# Minibinder design against a Saprospirales peptidyl-prolyl isomerase

The target was a peptidyl-prolyl cis-trans isomerase from a Saprospirales bacterium, possibly a single domain of the protein.

Target sequence: MTKQQKMWYAMGVLIGTDFKGQGEATIDSESLLAGMTDVYAGNEKIAAEEAAQIVGDYRAQKMSVVGTAWLAENAKKEGVQSLPSGLQYKVLSKGDGAKKPVAADTVSTHYEGSLINGQVFDSSYKRGEPVAFPLNRVIAGWTEGIQLMTEGDTFEFYIPFNLGYGAQGAGNDIPPYATLIFKVELLGIE

Starting minibinder, 65 residues: MKASKDRIIPLMQVAYLLDEYEKSGGSEEVLAEMKALMADYYRDTGDEAVFPAGARYMEVVRELQ

In silico complex, binder last:
Amino acid sequence: MTKQQKMWYAMGVLIGTDFKGQGEATIDSESLLAGMTDVYAGNEKIAAEEAAQIVGDYRAQKMSVVGTAWLAENAKKEGVQSLPSGLQYKVLSKGDGAKKPVAADTVSTHYEGSLINGQVFDSSYKRGEPVAFPLNRVIAGWTEGIQLMTEGDTFEFYIPFNLGYGAQGAGNDIPPYATLIFKVELLGIE
Amino acid sequence: MKASKDRIIPLMQVAYLLDEYEKSGGSEEVLAEMKALMADYYRDTGDEAVFPAGARYMEVVRELQ
Repeated sequence: MTKQQKMWYAMGVLIGTDFKGQGEATIDSESLLAGMTDVYAGNEKIAAEEAAQIVGDYRAQKMSVVGTAWLAENAKKEGVQSLPSGLQYKVLSKGDGAKKPVAADTVSTHYEGSLINGQVFDSSYKRGEPVAFPLNRVIAGWTEGIQLMTEGDTFEFYIPFNLGYGAQGAGNDIPPYATLIFKVELLGIE
Repeated sequence: MKASKDRIIPLMQVAYLLDEYEKSGGSEEVLAEMKALMADYYRDTGDEAVFPAGARYMEVVRELQ
């Protein structure tokens, strides 16, 4: 192997390692090479912008499948309730309250959010202070789900991506099509 | 010691406002509210707005800057 051949082989190793780390069990090396060759020939069948969207959509759809399967299994667990919207929840603790918020209310909560792989992306408990927000100005799963609670309740919500951050995701921690797990403690209705 | 500033509630509010912006056909009032929220977020956290690379959010973020 020449020095130049070794360099190209090493580049392939880095690319393959990245694909494998993203969950690709196999690669279509012929199609991958054809795309590269066509670009060099100036005759690619798919423009770079469209190619980026196709790859993005593929990876996001894969994430959606994993989340949908997870929700299907989660719905079978003891105490988990499924709503017509696709929102699921479980009552972790009931408080003494009887008042339910409506969408126009401002509510005060503690919460902890995580992905289905167990990664926590945010927690008001770690900050040591509750958060107040208008209930009609958050993700749809929260707007719907928190209206089921009474003051003092703690629910756990299992939120399909269309009731969460959707196809776009949010920040560095919530990927496109992510299923969300939120533990929410309703402390007060303002 | 407090952890890093919480980012999820402001991000939920931006997601809500983005939906309202689209439903309204590009309301300048909604856009102004999004800009104010993002400016407050930058000021309060010292953190650059980190929205997903999705075309929808990136297009709106570019308009806000």

The site was a hydrophobic pocket lined by target residues including Tyr111, Phe133, Val138, Ile139, Trp142, Tyr165 and Phe182, bordered by Arg127, Arg137 and the Gln168–Asp173 loop. All structures and effects on binding here were computed, not measured.

Each mutant was compared with the template, the best design up to that point. All replacements were in the binder, and residues numbered above 100 belong to the target.

## The pocket and its rim

Arg7Ser with Ile8Asn was predicted to impair binding. Arg7 had only grazed Asp122, but Ile8 had nestled among Tyr111, Phe121, Asp122, Tyr165 and Ile174. The mutant could not be placed reliably, leaving its contacts unknown. A polar amide in these largely hydrophobic surroundings was the likelier problem.

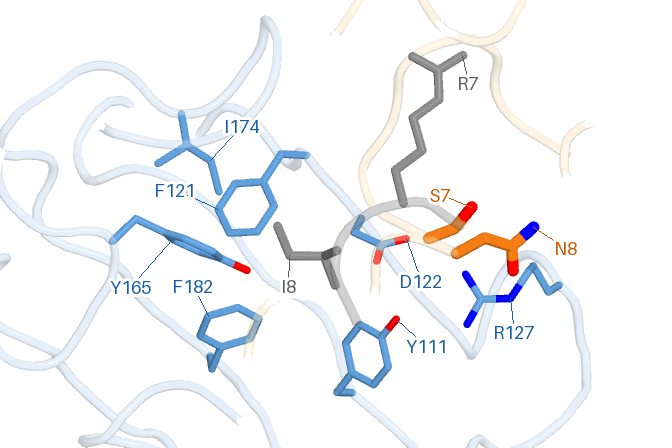
Ile8Asn and Arg7Ser laid onto the template's pose near Tyr111, Asp122 and Tyr165, with old side chains gray, new ones orange and target residues blue. In every panel, a dashed line is a polar contact in that particular model; some don't hold up in repeat predictions, and the text doesn't count them.

With Leu11Arg and Val60Ala, the modelled interaction got stronger. Leu11 had touched only Ala170, whereas arginine also lay against Tyr165 and Ile174 and formed a salt bridge with Asp173. A long side chain with a polar tip plausibly suited this rim, and position 60 made no lasting contact before or after. Elsewhere, Ile8 traded Phe121 and Asp122 for Phe182, Leu18 reached Gln168, and Phe51 gained a backbone hydrogen bond to Gly171. This mutant became the template.

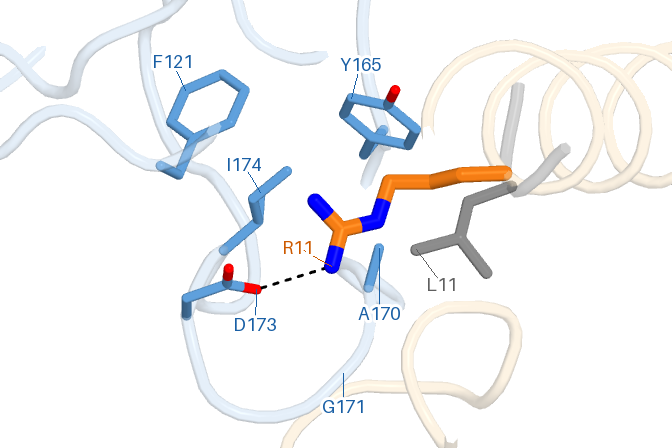
Leu11Arg beside Tyr165, Ala170, Asp173 and Ile174.

The pair Met1Ile and Glu33Asp was expected to reduce affinity, and its placement was uncertain. Met1 had no persistent partner, while Glu33, on helix 2, had formed a salt bridge with Arg137. Aspartate keeps the charge but is one carbon shorter, so it may have fallen short.

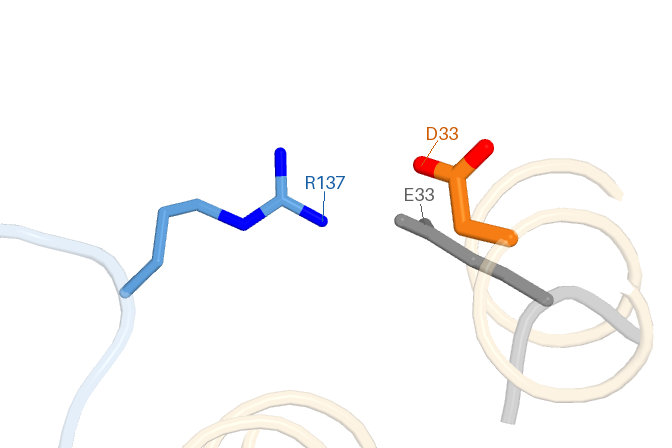
Glu33Asp and the target's Arg137.

## The Arg137–Ile139 side of the pocket

Tyr16Thr and Phe51Tyr together made the modelled interaction much weaker, with no dependable binding mode. Tyr16 had rested against Arg137 and Val138, a surface that small, branched threonine would struggle to cover. Phe51 had bonded to Gly171 through its backbone, so the contacts did not reveal what an added hydroxyl would do.

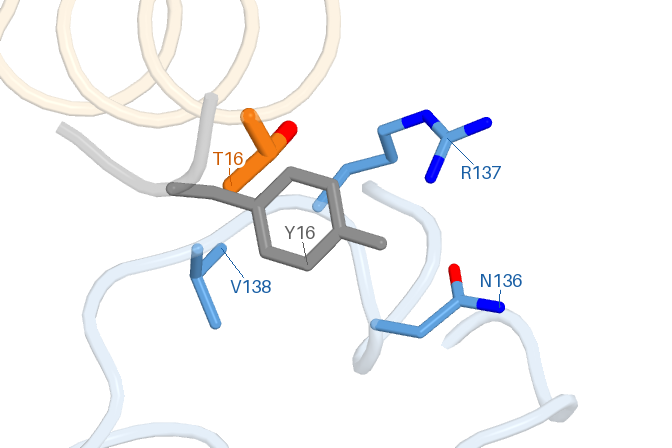
Tyr16Thr near Asn136, Arg137 and Val138.

Met12Phe plus Ala53Gln was predicted to impair binding severely, and the complex was poorly defined. Met12 had reached into the pocket among Val138, Ile139, Trp142, Tyr165 and Phe182, where a rigid ring may not fit as flexible methionine did. Ala53 had shared a backbone hydrogen bond with Gln168, so a larger side chain there could also have contributed.

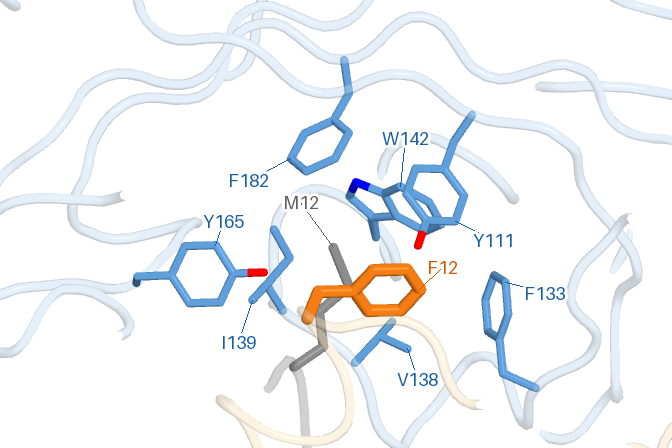
Met12Phe among Val138, Ile139, Trp142, Tyr165 and Phe182.

## The Gln168–Asp173 loop

Combining Arg11Ile with Phe51Tyr was expected to reduce affinity sharply. No trustworthy arrangement emerged, but isoleucine could not have kept arginine's salt bridge to Asp173. Because Phe51Tyr had also appeared in an earlier, much weaker model, either replacement could have been responsible.

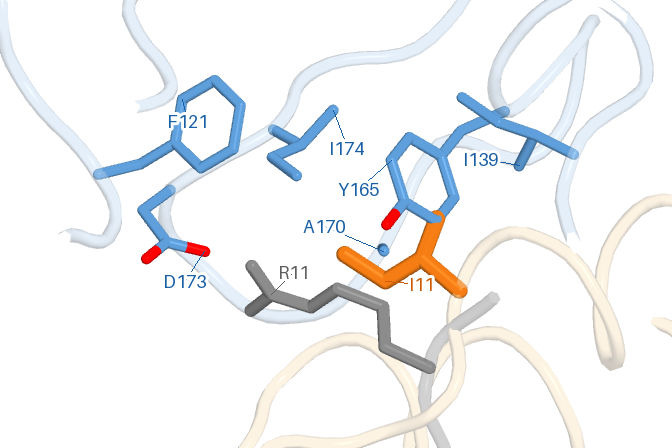
Arg11Ile laid onto the template's pose near Tyr165, Ala170 and Asp173.

For Glu48Asp with Ala53Leu, the modelled interaction got weaker and the binder's position became uncertain. Glu48 had merely brushed Gly171, whereas the backbone of Ala53 had bonded to that of Gln168. Both mutants that enlarged Ala53 fared worse, suggesting little room against the loop, although neither changed it alone.

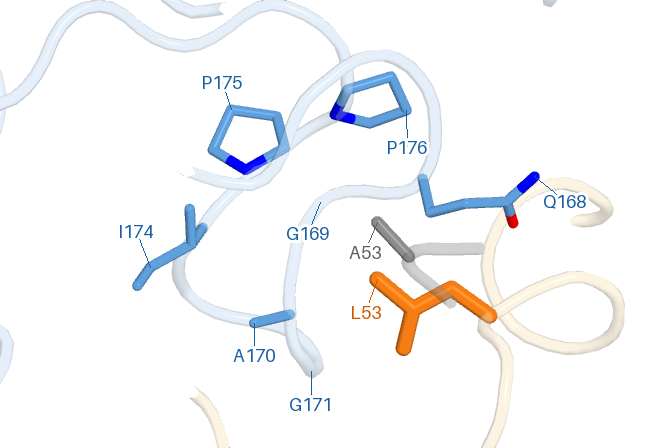
Ala53Leu beside Gln168, Gly169, Ala170 and Gly171.

A mutant carrying Arg11Gln and Leu18Asp was predicted to impair binding greatly and could not be docked convincingly. Glutamine is shorter than arginine and lacks the charge that had paired with Asp173. Aspartate replaced the leucine lying against Gln168 with a short, charged group that also favors helices less.

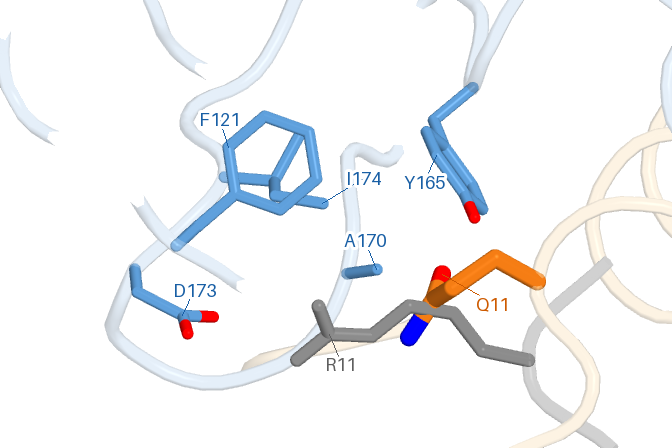
Arg11Gln laid onto the template's pose near Tyr165, Asp173 and Ile174.

Ala15Ile and Ala49Glu were expected to reduce affinity substantially, again without a reliable structure. Ala15 had sat against Tyr165, and Ala49 had lightly touched Ala170 and Gly171. Branched isoleucine may have crowded helix 1 away from the pocket, or glutamate may have been unwelcome near a loop bearing Asp173.

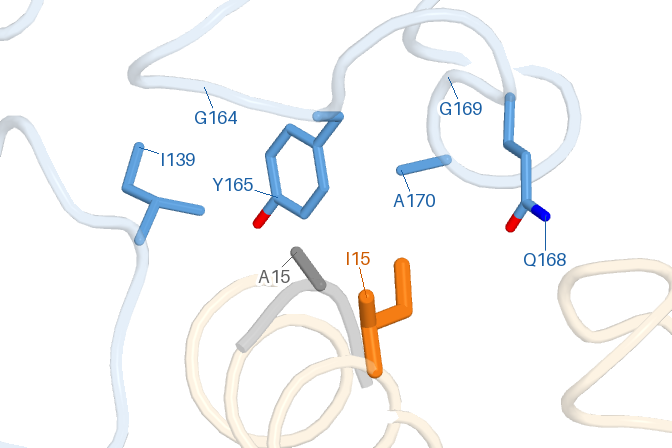
Ala15Ile near Ile139, Tyr165 and Gln168.

Pro10Phe with Leu18Phe was predicted to improve binding. Position 10 made no sustained target contact in either form, though removing proline may have steadied helix 1. Phe18 lay against Gln168 as leucine had, perhaps offering a broader face. Met1 now met Arg137 and Ile8 regained Phe121 and Asp122, while the Glu33 salt bridge and Phe51 hydrogen bond disappeared. Both replacements entered the template.

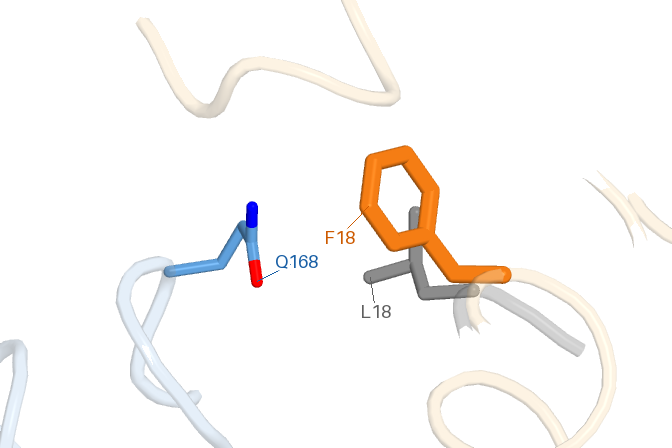
Leu18Phe next to Gln168.

Glu22Tyr and Pro52Asp left the modelled interaction about the same. Position 22 stayed out of regular contact, and Asp52 only skimmed Asn172 where proline had leaned on Gly171. New hydrogen bonds from Arg56 to the backbone of Gln168 and Gly171, and contact between Ala60 and Gln168, may have compensated. The template was kept.

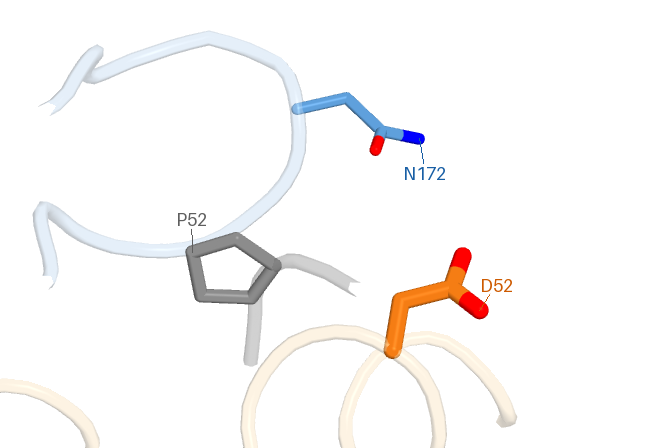
Pro52Asp near Asn172, with the template laid onto the mutant's pose.

The modelled interaction got weaker with Phe51Lys and Tyr57Asn. Neither residue at position 51 engaged the target consistently, and Asn57 lost the faint contact that tyrosine had made with Gln168. So small a change hardly explained the result; removing two aromatic rings may have disturbed the binder's own packing.

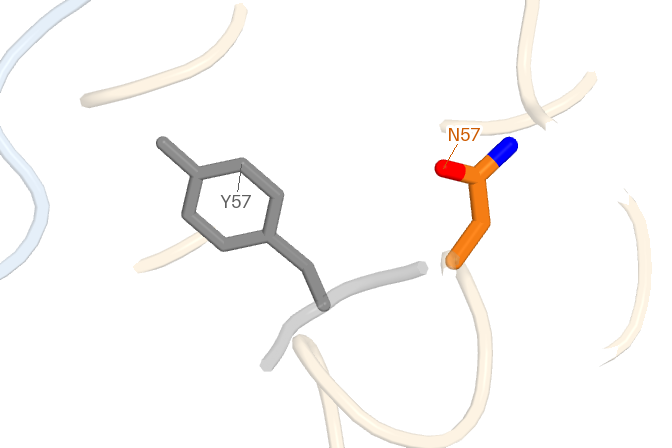
Tyr57Asn, with the template laid onto the mutant's pose and no target residue close enough to draw.

## Helix 1 and its neighbors across the site

Tyr16Glu paired with Arg56Asn was expected to reduce affinity markedly, and the binding mode was unresolved. Tyr16 had both lain against Arg137 and hydrogen-bonded to it, while Arg56 had contacted Gln168. Glutamate offered Arg137 a complementary charge, but like threonine earlier it lacked the ring, which may have mattered more. Shortening Arg56 was another possible cause.

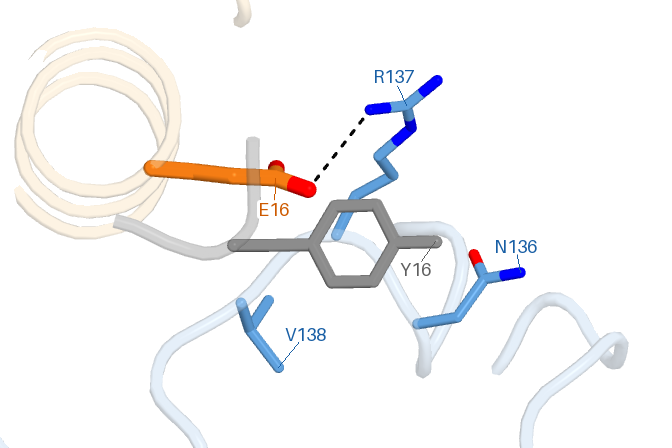
Tyr16Glu near Asn136, Arg137 and Val138.

Arg7Ala and Met12Ile made the modelled interaction far weaker, with no credible placement. In this template Arg7 formed a salt bridge with Asp173, which alanine cannot do. Isoleucine is hydrophobic but shorter and branched near the backbone, so it may not have followed Met12's path toward Trp142 and Phe182.

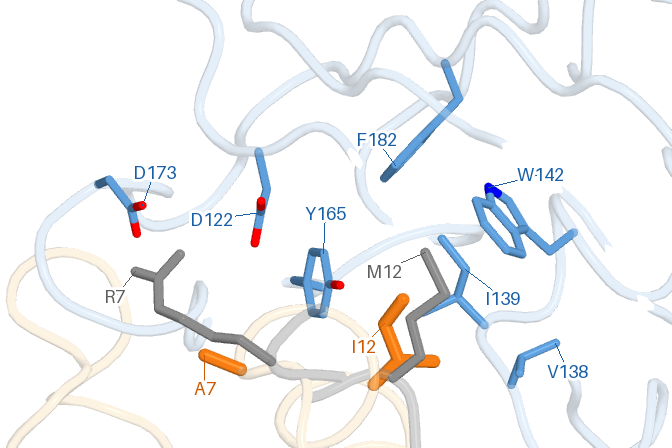
Met12Ile and Arg7Ala laid onto the template's pose near Ile139, Trp142, Asp173 and Phe182.

Asp6Gly with Phe18Leu was predicted to impair binding heavily, leaving the complex ill-defined. Asp6 had hydrogen-bonded to Tyr111, touched Val131 and formed a salt bridge with Arg127, and glycine has no side chain for these roles. Since leucine at position 18 had served in earlier templates, Asp6Gly was the stronger suspect.

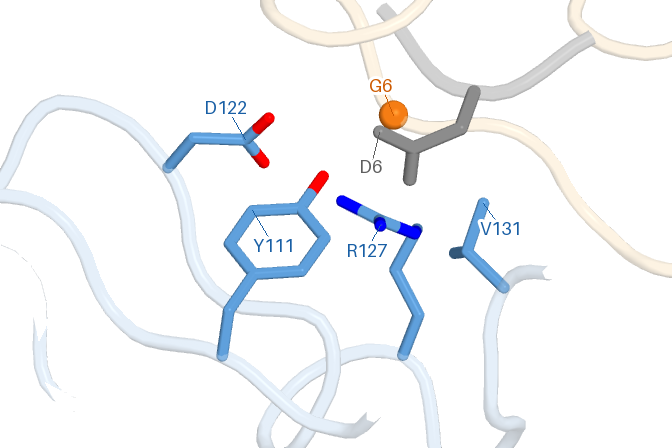
Asp6Gly near Tyr111, Asp122, Arg127 and Val131.

Arg11Tyr with Glu63Arg was expected to enhance affinity greatly. Tyr11 kept arginine's contacts with Tyr165 and Ala170, and exchanged its salt bridge for a hydrogen bond and close packing with Asp173, which Arg7 still paired with. A ring with a polar tip may have fitted this rim more snugly. Arg63 just reached the target's Gln53, whereas Glu63 had no regular partner. Elsewhere, Pro52 met Asn172, Arg56 touched Pro176 and bonded to the Gln168 backbone, and Ala15 lost contact with Tyr165. Both replacements were kept.

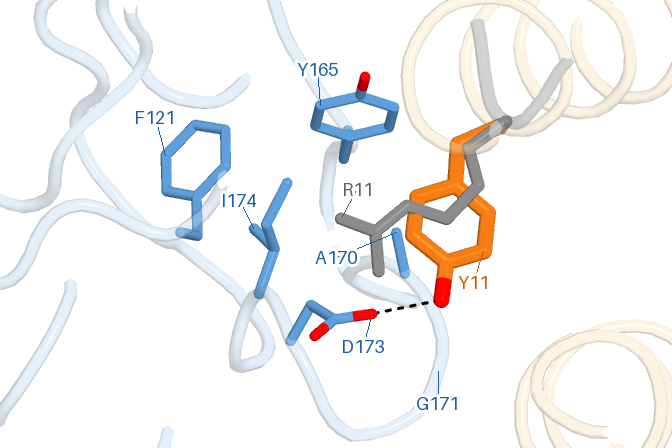
Arg11Tyr beside Tyr165, Ala170 and Asp173.

## The whole interface

That last mutant was the best design overall, with a confidently modelled interface and much stronger predicted binding than the start. It carried Pro10Phe, Leu11Tyr, Leu18Phe, Val60Ala and Glu63Arg.

Final sequence: MKASKDRIIFYMQVAYLFDEYEKSGGSEEVLAEMKALMADYYRDTGDEAVFPAGARYMEAVRRLQ

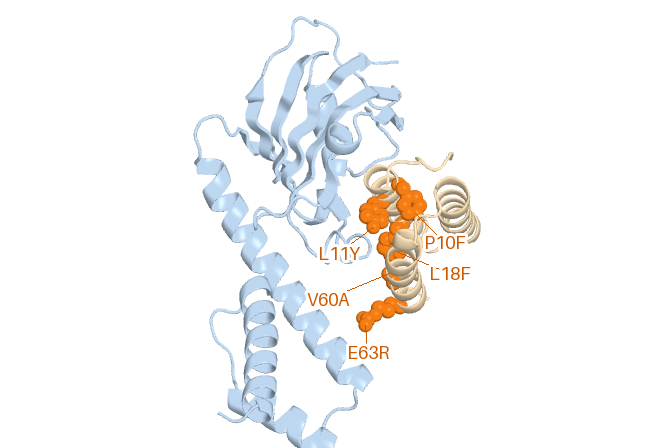
The final complex, with the target pale blue, the binder pale orange and side chains that differ from the start as orange spheres.

Because replacements came in pairs, preferences at single positions remained inferences. The predictions favored a binder whose helix 1 filled the pocket with hydrophobic Ile8 and Ile9 and flexible, unbranched Met12. Around the rim, they favored Asp6 facing Tyr111 and Arg127, Arg7 facing Asp173, and aromatic Tyr16 against Arg137. Position 11 did best with a long, polar-tipped side chain that reached Asp173, especially tyrosine. Phe18 and helix 3, through Pro52, Arg56, Tyr57 and Ala60, covered the loop from Gln168 onward.

The predictions argued against a polar residue at binder position 8, a ring or branch at 12, extra bulk at 15 or 53, and the loss of Asp6 or the Tyr16 ring.